# Substitutions in a 73-residue minibinder against a bacterial ATPase

The target was an ATPase from Bacteria; the sequence used may be one domain of it.

Target sequence: MRIESFRDLLNWTSGYHQHLSHCLARSAKHHSDERSKMLLDHLADKEIQLSDTVSGFKEIAADNALSTWCTEHLDQHPLLDNTVDDKAFAAMTNAEIITEVENLHQQLILLYQNLLGRSHPPQMQQLLVEIHDLEKSEAQQMMQGANRLEDI

Starting minibinder: MSEDEDGDEGETEEERALREFVRQFLRGIRKVARRGLKFTALLLALELYIFAYAAGNPEAQEEVQEVAREILQ

Predicted complex (target, then binder):
């Protein structure tokens, strides 16, 4: 998909998380451990909520005639289609599942960094570092919750 | 007389519309953050920053950064 407007960027982001949600939910159906199935369904619900939230911002972006920019960087990163399928998480432990979802989110953030690829404002780089740190902290909190599920 | 209206404050209607769009989007982002969805809010802030940067509007860029810092607190 080519990103030629802010609306296209929101559509791409929403679609990314929708696809990830589908993969998580389908992996849950194939997983043999009931606690891991619960974690995968929980993560799928979080991803679809994220997708729907981003999609809701498209009404605000209706007036994106002011945003015409080159989107060649996104065409060069077919991240989700190559690494996630119906059984992508079905053989993973809870820790592996959480880590892989974190890794996929970090790859998404790198794609956004590449949109500005040849010109890196220092303020953008600082924001990327802070988003990375937040995601890592949230993954650690989720890991602690998953450990409690394993104790049941 | 030019202090308030006709001087170098010089914002076009397009620049004002962009700034109002950015502020409306930022209000939505704050609402998402208050729901506890910090990652979602920051991802949206990152996308809006990219948009403001592509539009060449440093005031909008600064406003997005301010909201992002607020979310990270």
């Amino acid at each position: 998909m080519r990103i030629e407007s802010f609306r296209d960027l929101l559509n791409w982001t929403s679609g990314y998380h929708q696809h990830l949600s589908h993969c998580l939910a389908r992996s849950a159906k194939h997983h043999s451990d009931e606690r891991s199935k619960m974690l995968l369904d929980h993560l799928a619900d979080k991803e679809i909520q994220l997708s729907d939230t981003v999609s809701g911002f498209k009404e605000i972006a209706a007036d994106n005639a002011l945003s015409t920019w080159c989107t060649e960087h996104l065409d060069q990163h077919p991240l989700l289609d190559n690494t996630v399928d119906d059984k992508a998480f079905a053989a993973m432990t809870n820790a592996e599942i959480i880590t892989e979802v974190e890794n996929l989110h970090q790859q998404l953030i790198l794609l956004y960094q590449n949109l500005l690829g040849r010109s890196h404002p220092p303020q953008m780089q600082q924001l990327l570092v802070e988003i990375h740190d937040l995601e890592k902290s949230e993954a650690q909190q989720m890991m602690q919750g998953a450990n409690r599920l394993e104790d049941i | 007389m030019s202090e308030d209206e006709d001087g170098d404050e010089g914002e076009t209607e397009e620049e004002r519309a962009l700034r109002e769009f950015v502020r409306q989007f930022l209000r939505g982002i704050r609402k998402v953050a208050r729901r506890g969805l910090k990652f979602t809010a920051l991802l949206l802030a990152l996308e809006l920053y990219i948009f403001a940067y592509a539009a060449g509007n440093p005031e909008a860029q600064e406003e997005v950064q301010e909201v992002a810092r607020e979310i990270l607190q």

Every binding outcome below derives from a predicted interface, and the structures are likewise computed; nothing was measured.

## 1. Mutant p.Phe21Asp

Phe21, on the binder's first helix, lay against target Phe6, Ile60 and Ala61. The substitution replaced its aromatic ring with a short acidic side chain. Computed binding went down sharply, and the starting design remained the incumbent. The mutant had no reliably predicted placement on the target, so no new contacts can be described. A likely reason is that a negative charge is poorly suited to such a nonpolar surface.

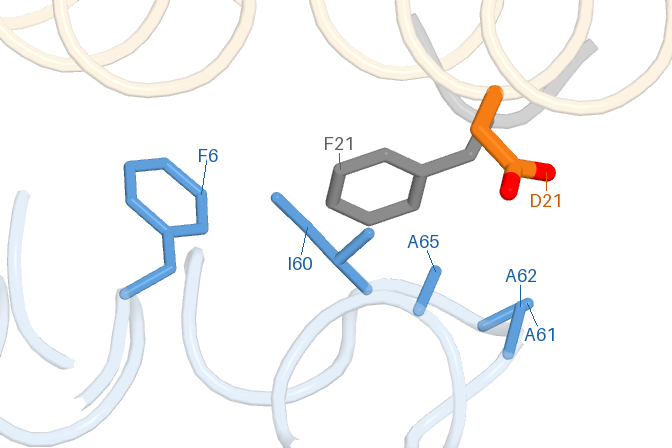
Close-up of p.Phe21Asp, with the old side chain in gray, the new one in orange and target residues including Phe6, Ile60 and Ala61 in blue. In every panel, a dashed line is a polar contact in that particular model; a bond that most other predictions lack is treated as absent in the text.

## 2. Mutant p.Gly28Val

Gly28 also sits on helix 1, where it made only slight contact with target Phe57. Valine adds a branched nonpolar side chain at a position that had none. Predicted affinity decreased by a large margin, and the incumbent was kept. The model could not settle on a binding pose for the mutant. The added bulk may have been hard to accommodate close to the target, though the faint original contact offers little direct evidence.

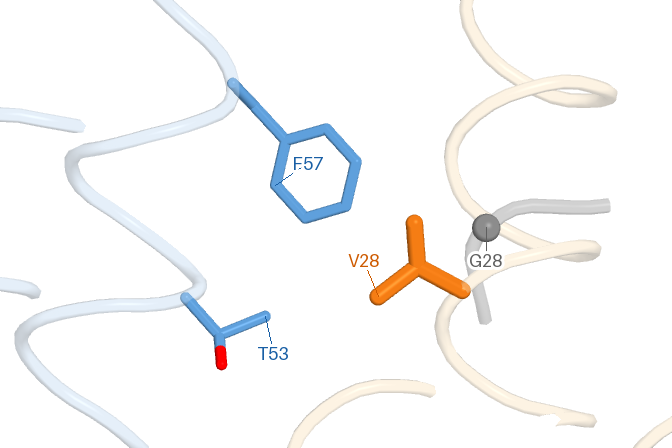
Close-up of p.Gly28Val with target Thr53 and Phe57.

## 3. Mutant p.Phe25Ile

Phe25, on helix 1, packed against target Phe6, Leu10, Phe57 and Ile60. The substitution kept the side chain nonpolar but exchanged the ring for a smaller, branched group. Computed binding again went down greatly, leaving the incumbent in place. With no dependable pose, the mutant's contacts are unknown. Isoleucine probably fills less of the space among these four nonpolar residues, and it cannot offer an aromatic face to the target's two phenylalanines.

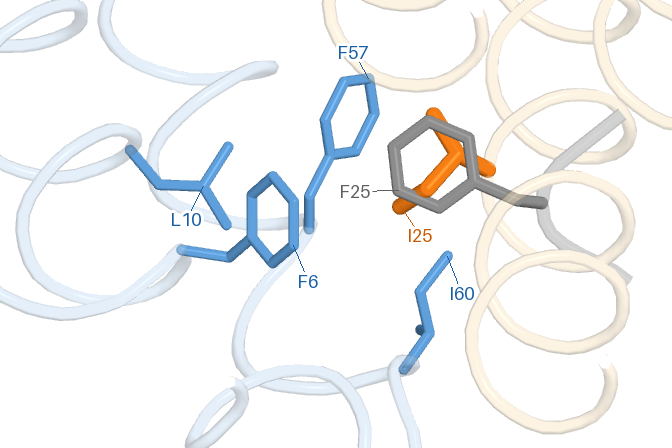
Close-up of p.Phe25Ile with target Phe6, Leu10, Phe57 and Ile60.

## 4. Mutant p.Arg35Tyr

Arg35, near the end of helix 1, came only marginally into contact with target Gln49 and Thr53. Tyrosine removes the positive charge and introduces an aromatic ring. Predicted affinity decreased sharply, and the incumbent did not change. No trustworthy arrangement of the complex was predicted. The weak contacts of Arg35 do not explain so large a loss.

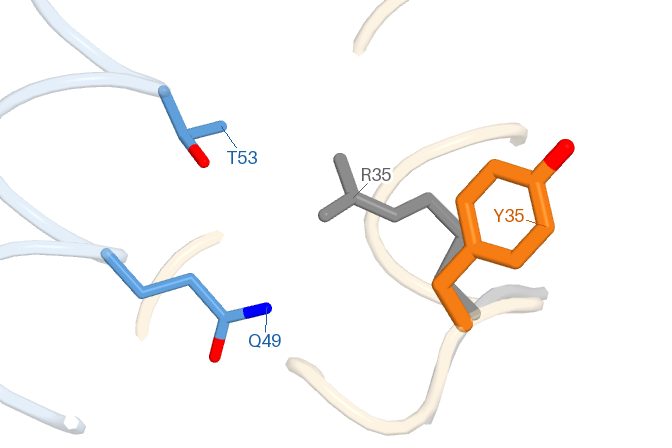
Close-up of p.Arg35Tyr, laid onto the earlier design's pose, with target Gln49 and Thr53.

## 5. Mutant p.Phe25Lys/p.Val32Ile/p.Tyr53Phe

Phe25 packed on target Phe6, Leu10, Phe57 and Ile60, while Val32, farther along helix 1, met Thr53 and Phe57. Tyr53, on helix 2, touched target Leu116 and Pro121. The three substitutions brought in a positive charge, a slightly larger aliphatic group and a ring without its hydroxyl. Computed binding fell far below the incumbent's, so none was carried forward. The predicted placement was unreliable. Lysine's charge suits the nonpolar surroundings of position 25 poorly, but the shared result cannot be assigned to any one change.

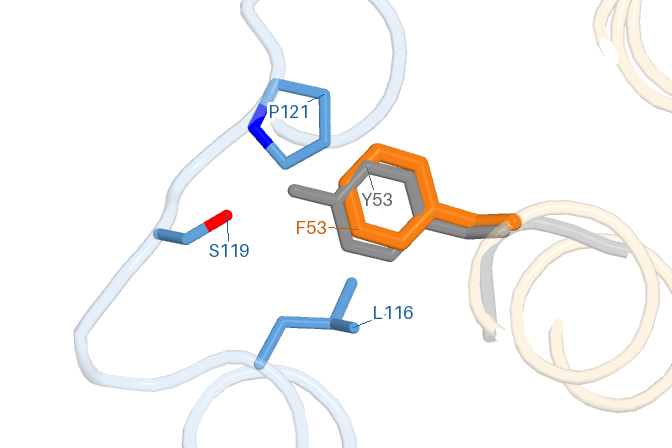
Close-up of p.Tyr53Phe, laid onto the earlier design's pose, with target Leu116, Ser119 and Pro121.

## 6. Mutant p.Val32Trp/p.Leu46Tyr/p.Glu47Tyr

Val32 packed on target Thr53 and Phe57. On helix 2, Leu46 lay against Tyr112, Met124, Leu127, Leu128 and Ile131, and Glu47 touched Phe6, Leu9, Thr13 and Tyr112, with hydrogen bonds to the last two. All three residues became larger aromatics. The mutant was predicted to bind far more weakly, and the incumbent stood. Its pose was not resolved with confidence. Added bulk at three contacting positions may have been too much to fit, although the trial does not separate their effects.

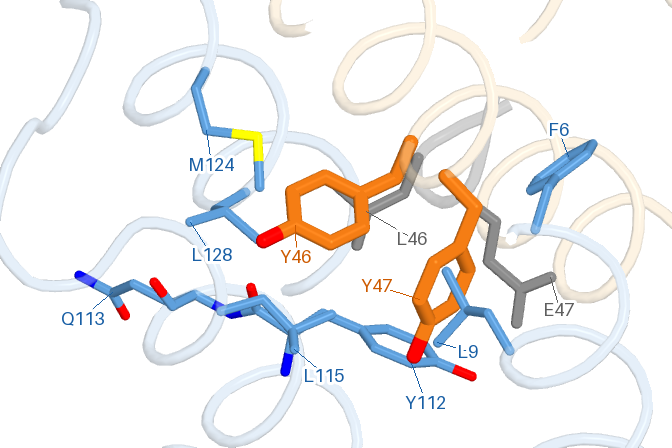
Close-up of p.Leu46Tyr and p.Glu47Tyr, laid onto the earlier design's pose, with target residues including Phe6, Leu9, Tyr112, Met124 and Leu128.

## 7. Mutant p.Leu43Phe

Leu43, on helix 2, packed against target Leu108 and Tyr112. Phenylalanine is also nonpolar, but larger and aromatic. Predicted affinity decreased greatly, and the incumbent was retained. Here the new contacts could be read: Phe43 reached target His105 and Leu108, while the contact with Tyr112 disappeared. The larger ring probably did not fit the space that leucine had occupied.

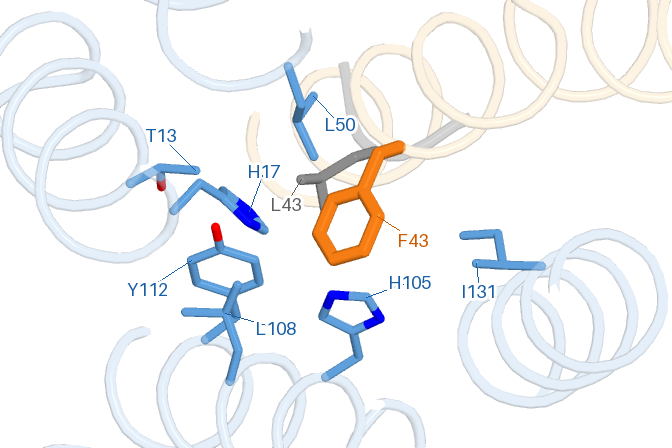
Close-up of p.Leu43Phe with target residues including Leu50, His105, Leu108 and Tyr112.

## 8. Mutant p.Tyr49Phe

Tyr49, on helix 2, packed on target Met124. The substitution removed only the hydroxyl group and left the ring in place. Even so, computed binding went down by a wide margin, and the incumbent remained. The mutant's position on the target was too uncertain to interpret. Loss of a polar group may have mattered, but the single packing contact does not show how.

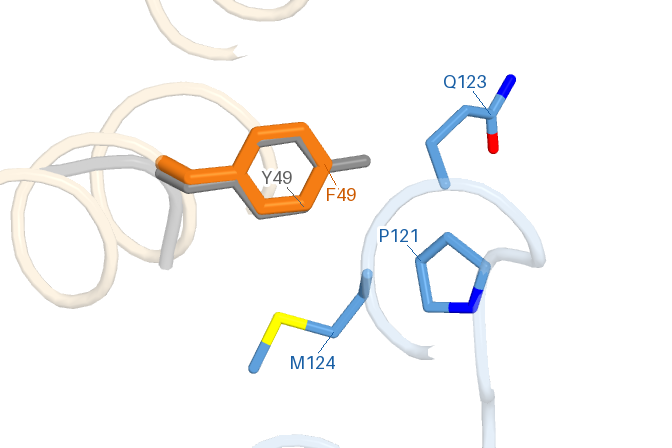
Close-up of p.Tyr49Phe, laid onto the earlier design's pose, with target Pro121, Gln123 and Met124.

## 9. Mutant p.Glu47Phe

Glu47 packed on target Phe6, Leu9, Thr13 and Tyr112 and formed hydrogen bonds with Thr13 and Tyr112. Phenylalanine substitutes a nonpolar ring for the acid. Predicted affinity decreased severely; the incumbent was unchanged. No pose was predicted firmly enough to list replacement contacts. The probable cost is polar: the phenylalanine side chain cannot form the hydrogen bonds that glutamate made.

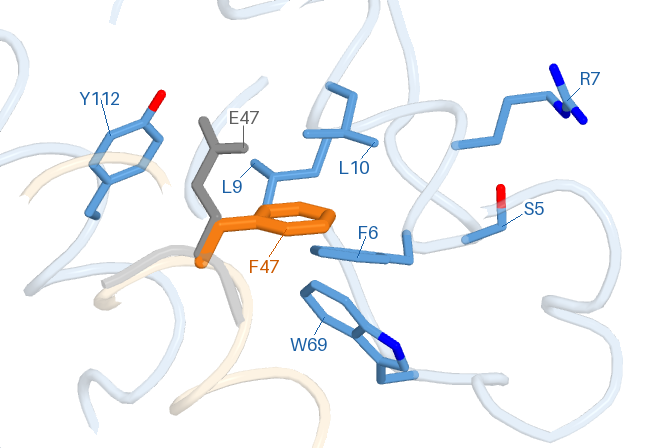
Close-up of p.Glu47Phe, laid onto the earlier design's pose, with target residues including Phe6, Leu9, Leu10 and Tyr112.

## 10. Mutant p.Gln24Tyr

Gln24, on helix 1, packed on target Ile60. Tyrosine retains some polarity but is bulkier and aromatic. The mutant's computed binding was far below that of the incumbent, which was kept. Its placement could not be predicted with assurance. The larger side chain may have been difficult to fit, but one contact with Ile60 is thin support for that reading.

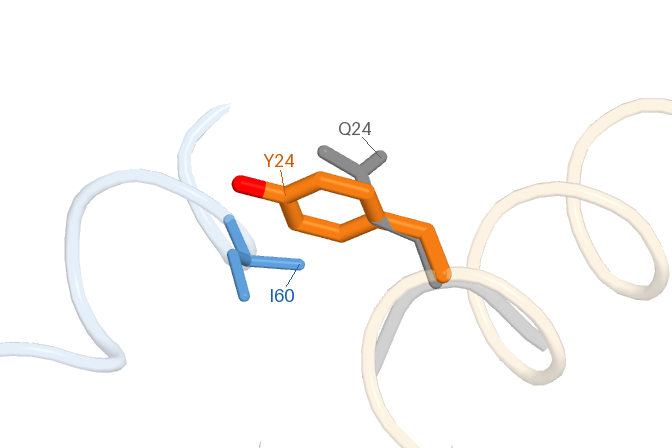
Close-up of p.Gln24Tyr, laid onto the earlier design's pose, with target Ile60.

## 11. Mutant p.Phe25Asp/p.Phe39Leu/p.Leu44Val

Phe25 packed on target Phe6, Leu10, Phe57 and Ile60. Phe39, early in helix 2, touched Leu50, His105, Ile109, Ile131 and Glu135, and Leu44 met Val54 and Phe57. The substitutions introduced one acid and two smaller nonpolar side chains. Predicted affinity decreased markedly, so the incumbent was not replaced. The complex had no dependable predicted pose. An acid at position 25 would sit poorly among nonpolar residues, but the other two changes may also have contributed.

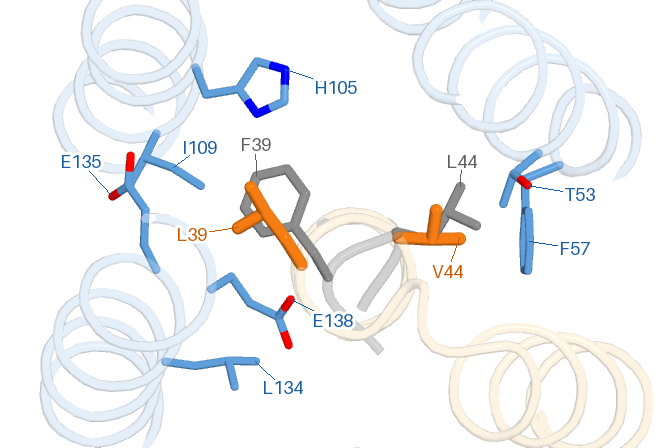
Close-up of p.Phe39Leu and p.Leu44Val with target residues including Thr53, Phe57, His105 and Glu135.

## 12. Mutant p.Phe39Arg

Phe39 packed on target Leu50, His105, Ile109, Ile131 and Glu135. Arginine exchanges the ring for a long, positively charged side chain. Computed binding went up, and the mutant became the incumbent, carrying Arg39 forward. Arg39 packed on target His105 and Glu135, hydrogen-bonded to His105 and formed a salt bridge with Glu135. The gain likely came from pairing opposite charges, even though several nonpolar contacts were given up.

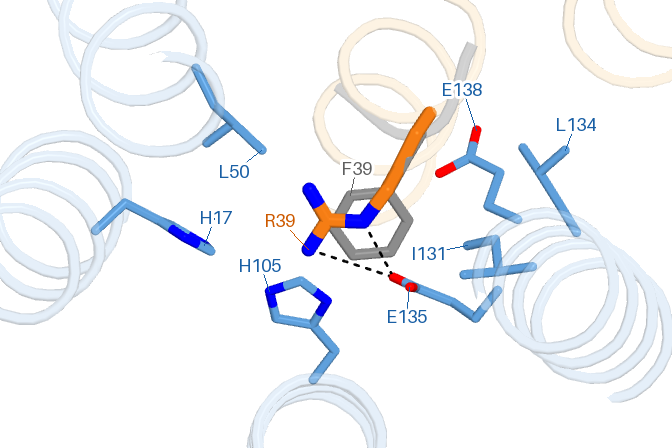
Close-up of p.Phe39Arg with target residues including Leu50, His105, Ile131, Glu135 and Glu138.

## 13. Mutant p.Ala17Glu

Ala17, on helix 1, had no consistent contact with the target. Glutamate adds length and a negative charge. Predicted affinity was essentially unchanged, and the Arg39 design remained the incumbent. Glu17 gained a contact with target Ala65, while binder Phe25 lost its contact with Ile60. Ala65 offers no charge to pair with the new acid, which is consistent with the lack of benefit.

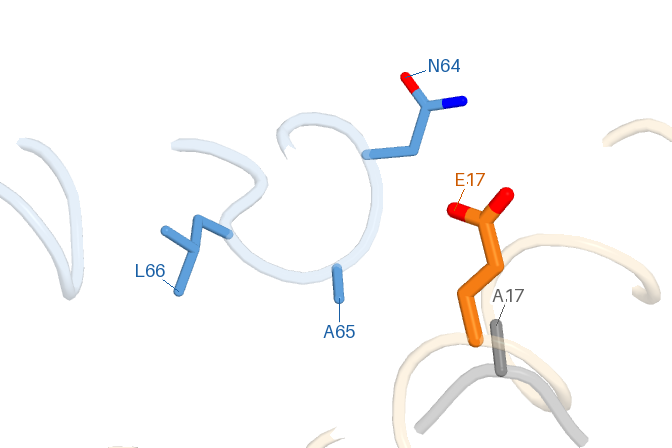
Close-up of p.Ala17Glu with target Asn64, Ala65 and Leu66.

## 14. Mutant p.Leu43Glu

In the incumbent, Leu43 packed on target Leu50 and Tyr112. The substitution put an acidic side chain in its place. Computed binding went down heavily, and the incumbent was kept. Glu43 nevertheless formed hydrogen bonds with target His17 and Tyr112 and packed on both. Contact with Leu50 was lost, as was that between binder Lys38 and target Leu134. The new polar contacts probably did not repay the loss of a nonpolar side chain here.

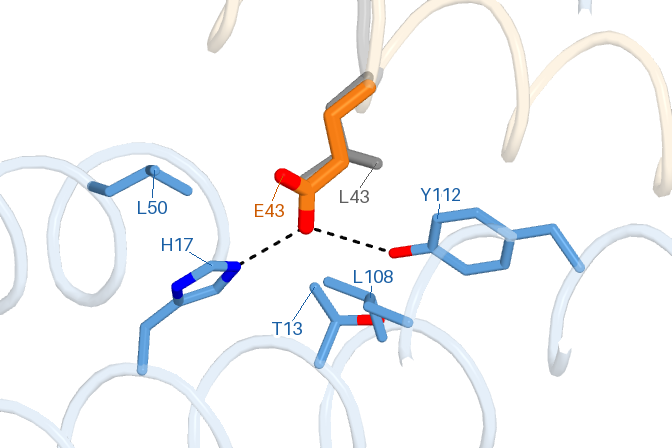
Close-up of p.Leu43Glu with target residues including His17, Leu50 and Tyr112.

## 15. Mutant p.Thr40Asp/p.Leu48Ile/p.Ala55Ser

All three residues lie on helix 2. Thr40 packed on target Leu50 and Thr53, Leu48 packed on Phe6, and Ala55 had no lasting target contact. The substitutions added a negative charge, changed the shape of an aliphatic side chain and introduced a small hydroxyl. Predicted affinity decreased drastically, leaving the incumbent as it was. No convincing pose emerged. The acid near Leu50 is one plausible problem, but the combination prevents a firm assignment.

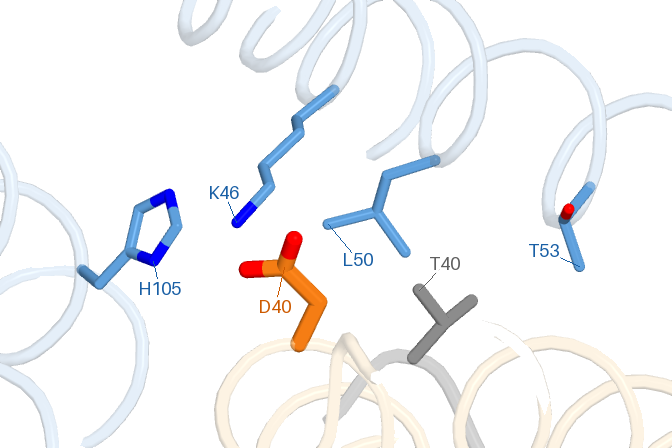
Close-up of p.Thr40Asp with target Lys46, Leu50, Thr53 and His105.

## 16. Mutant p.Phe21Ala/p.Ile29Val/p.Glu47Asn

Phe21 packed on target Phe6, Ile60, Ala61 and Leu66, and Ile29 on Phe57. Glu47 touched Leu9 and Thr13 and hydrogen-bonded to Thr13 and Tyr112. The substitutions shortened two nonpolar side chains and replaced an acid with a neutral amide. Computed binding went up, and all three changes entered the new incumbent.

Ala21 now met target Asn64 and Leu66, Val29 still packed on Phe57, and Asn47 kept both hydrogen bonds while packing on Leu9 and Leu10. Elsewhere, binder Leu18 gained target Ala65 and Trp69, and Val22 gained Trp69. Arg39 lost its hydrogen bond to His105, Leu46 its contact with Met124, and Ala54 its contact with Trp69. The smaller side chain at position 21 may have allowed a closer fit, but the improvement belongs to the trio.

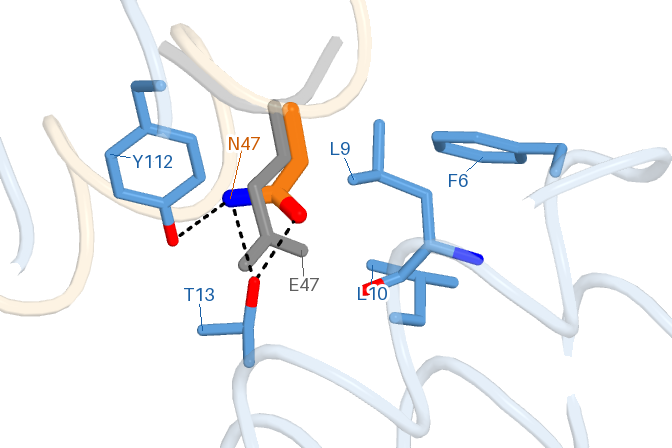
Close-up of p.Glu47Asn with target Phe6, Leu9, Leu10, Thr13 and Tyr112.

## 17. Mutant p.Arg39Leu/p.Leu43Val/p.Asn57Gly

In the incumbent, Arg39 packed on target Leu134 and Glu135 and formed salt bridges with Glu135 and Glu138. Leu43 packed on Leu50 and Tyr112, and Asn57, in the loop after helix 2, on Trp69. The substitutions removed a charge, shortened an aliphatic side chain and eliminated another side chain entirely. The mutant was predicted to bind much more weakly, so the incumbent stayed. Its pose was not reliably defined. Loss of the salt bridges is a likely contributor, though not an isolated one.

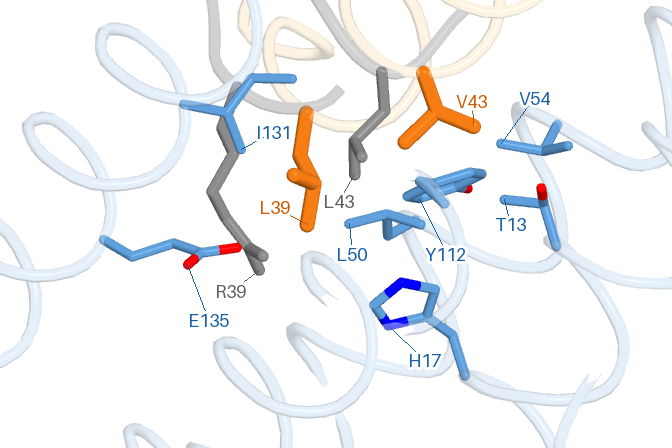
Close-up of p.Arg39Leu and p.Leu43Val, laid onto the earlier design's pose, with target residues including Leu50, Tyr112 and Glu135.

## 18. Mutant p.Leu18Ile/p.Ala52Ile/p.Gln65Pro

Leu18, on helix 1, packed on target Ala65 and Trp69. Ala52, on helix 2, also packed on Trp69, and Gln65, on helix 3, on Gln123. Two substitutions introduced branched isoleucine and the third proline. Predicted affinity decreased greatly, and the incumbent was retained. Ile18 only grazed Ala65 and Leu66, Ile52 only grazed Trp69, and Pro65 had no steady contact. Binder Val22 and Leu48 also lost Trp69. Weaker packing around this tryptophan probably contributed, but the individual effects remain unresolved.

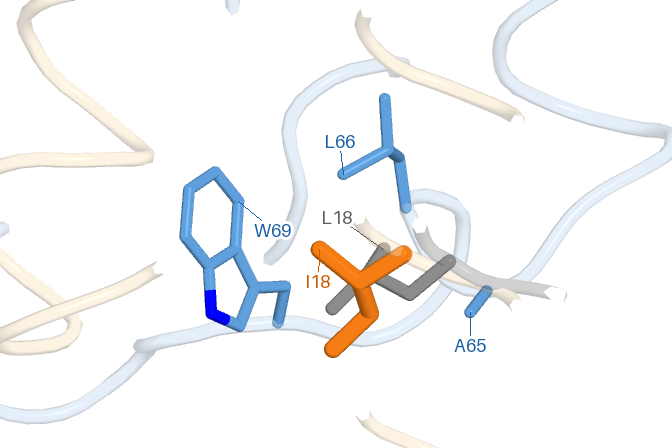
Close-up of p.Leu18Ile with target Ala65, Leu66 and Trp69.

## 19. Mutant p.Arg39Phe

Arg39 packed on target Leu134 and Glu135, with salt bridges to Glu135 and Glu138. This single substitution restored the starting design's phenylalanine within the improved background. Computed binding went down profoundly, and the incumbent was kept. The mutant had no well-supported pose. Phenylalanine cannot form either salt bridge, which probably accounts for at least part of the loss.

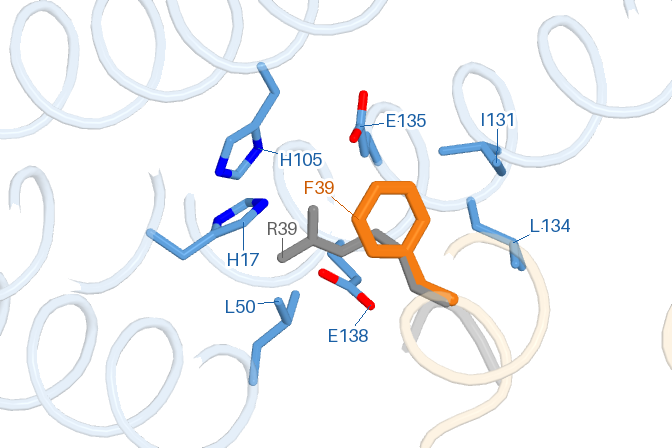
Close-up of p.Arg39Phe, laid onto the earlier design's pose, with target residues including Leu134, Glu135 and Glu138.

## Final design

The best design was the incumbent from mutant 16. It carried p.Phe21Ala/p.Ile29Val/p.Phe39Arg/p.Glu47Asn relative to the start, and its computed binding was far stronger.

Final minibinder: MSEDEDGDEGETEEERALREAVRQFLRGVRKVARRGLKRTALLLALNLYIFAYAAGNPEAQEEVQEVAREILQ

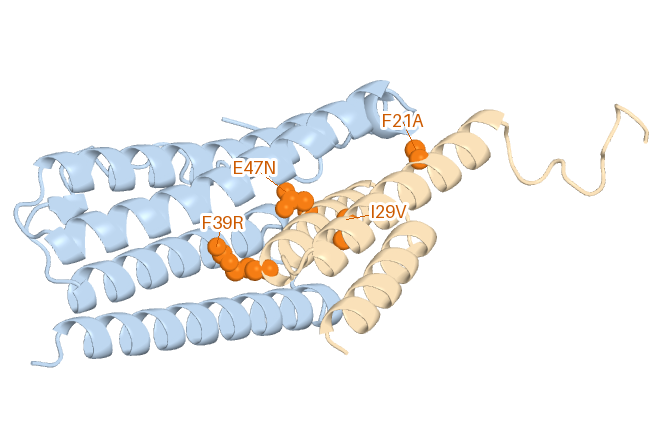
The whole final complex, with the target in pale blue, the binder in pale orange and the side chains that differ from the start as orange spheres.

## What this target wants from a binder

The predictions favor a largely nonpolar interface with a few well-placed polar contacts. Binder position 39 gives the clearest lesson: arginine suits the acidic patch formed by target Glu135 and Glu138. Introducing it improved predicted affinity, and returning to phenylalanine caused a large loss. Leucine also fared badly there, but only in combinations.

Position 25 favors phenylalanine against target Phe6, Leu10, Phe57 and Leu66. Isoleucine failed alone; lysine and aspartate failed alongside other changes. Position 43 favors leucine against Leu50 and Tyr112, since phenylalanine and glutamate each failed alone. Valine failed there only within a trio.

Position 47 favors a side chain that can hydrogen-bond to target Thr13 and Tyr112. Glutamate and asparagine both did so, whereas phenylalanine, which cannot, failed alone. Asparagine's advantage over glutamate is unproven because it arrived with two other changes. At position 21, aspartate should be avoided; alanine belonged to the improved trio, but its own contribution is unknown.

Around target Trp69, the final design places Leu18, Val22, Leu48, Phe51, Ala52, Ala55 and Asn57. The predictions favor preserving this packing, although its individual members were not tested separately. Tyr49, Gly28, Gln24 and Arg35 are also best left alone: the one replacement tried at each was costly, for reasons the contacts only partly explain. Position 17 looks more permissive, as glutamate there made little difference.

Overall, the predictions favor matching charge to the target's acidic patch, keeping acids away from its nonpolar surfaces, and treating extra bulk at contacting positions with caution.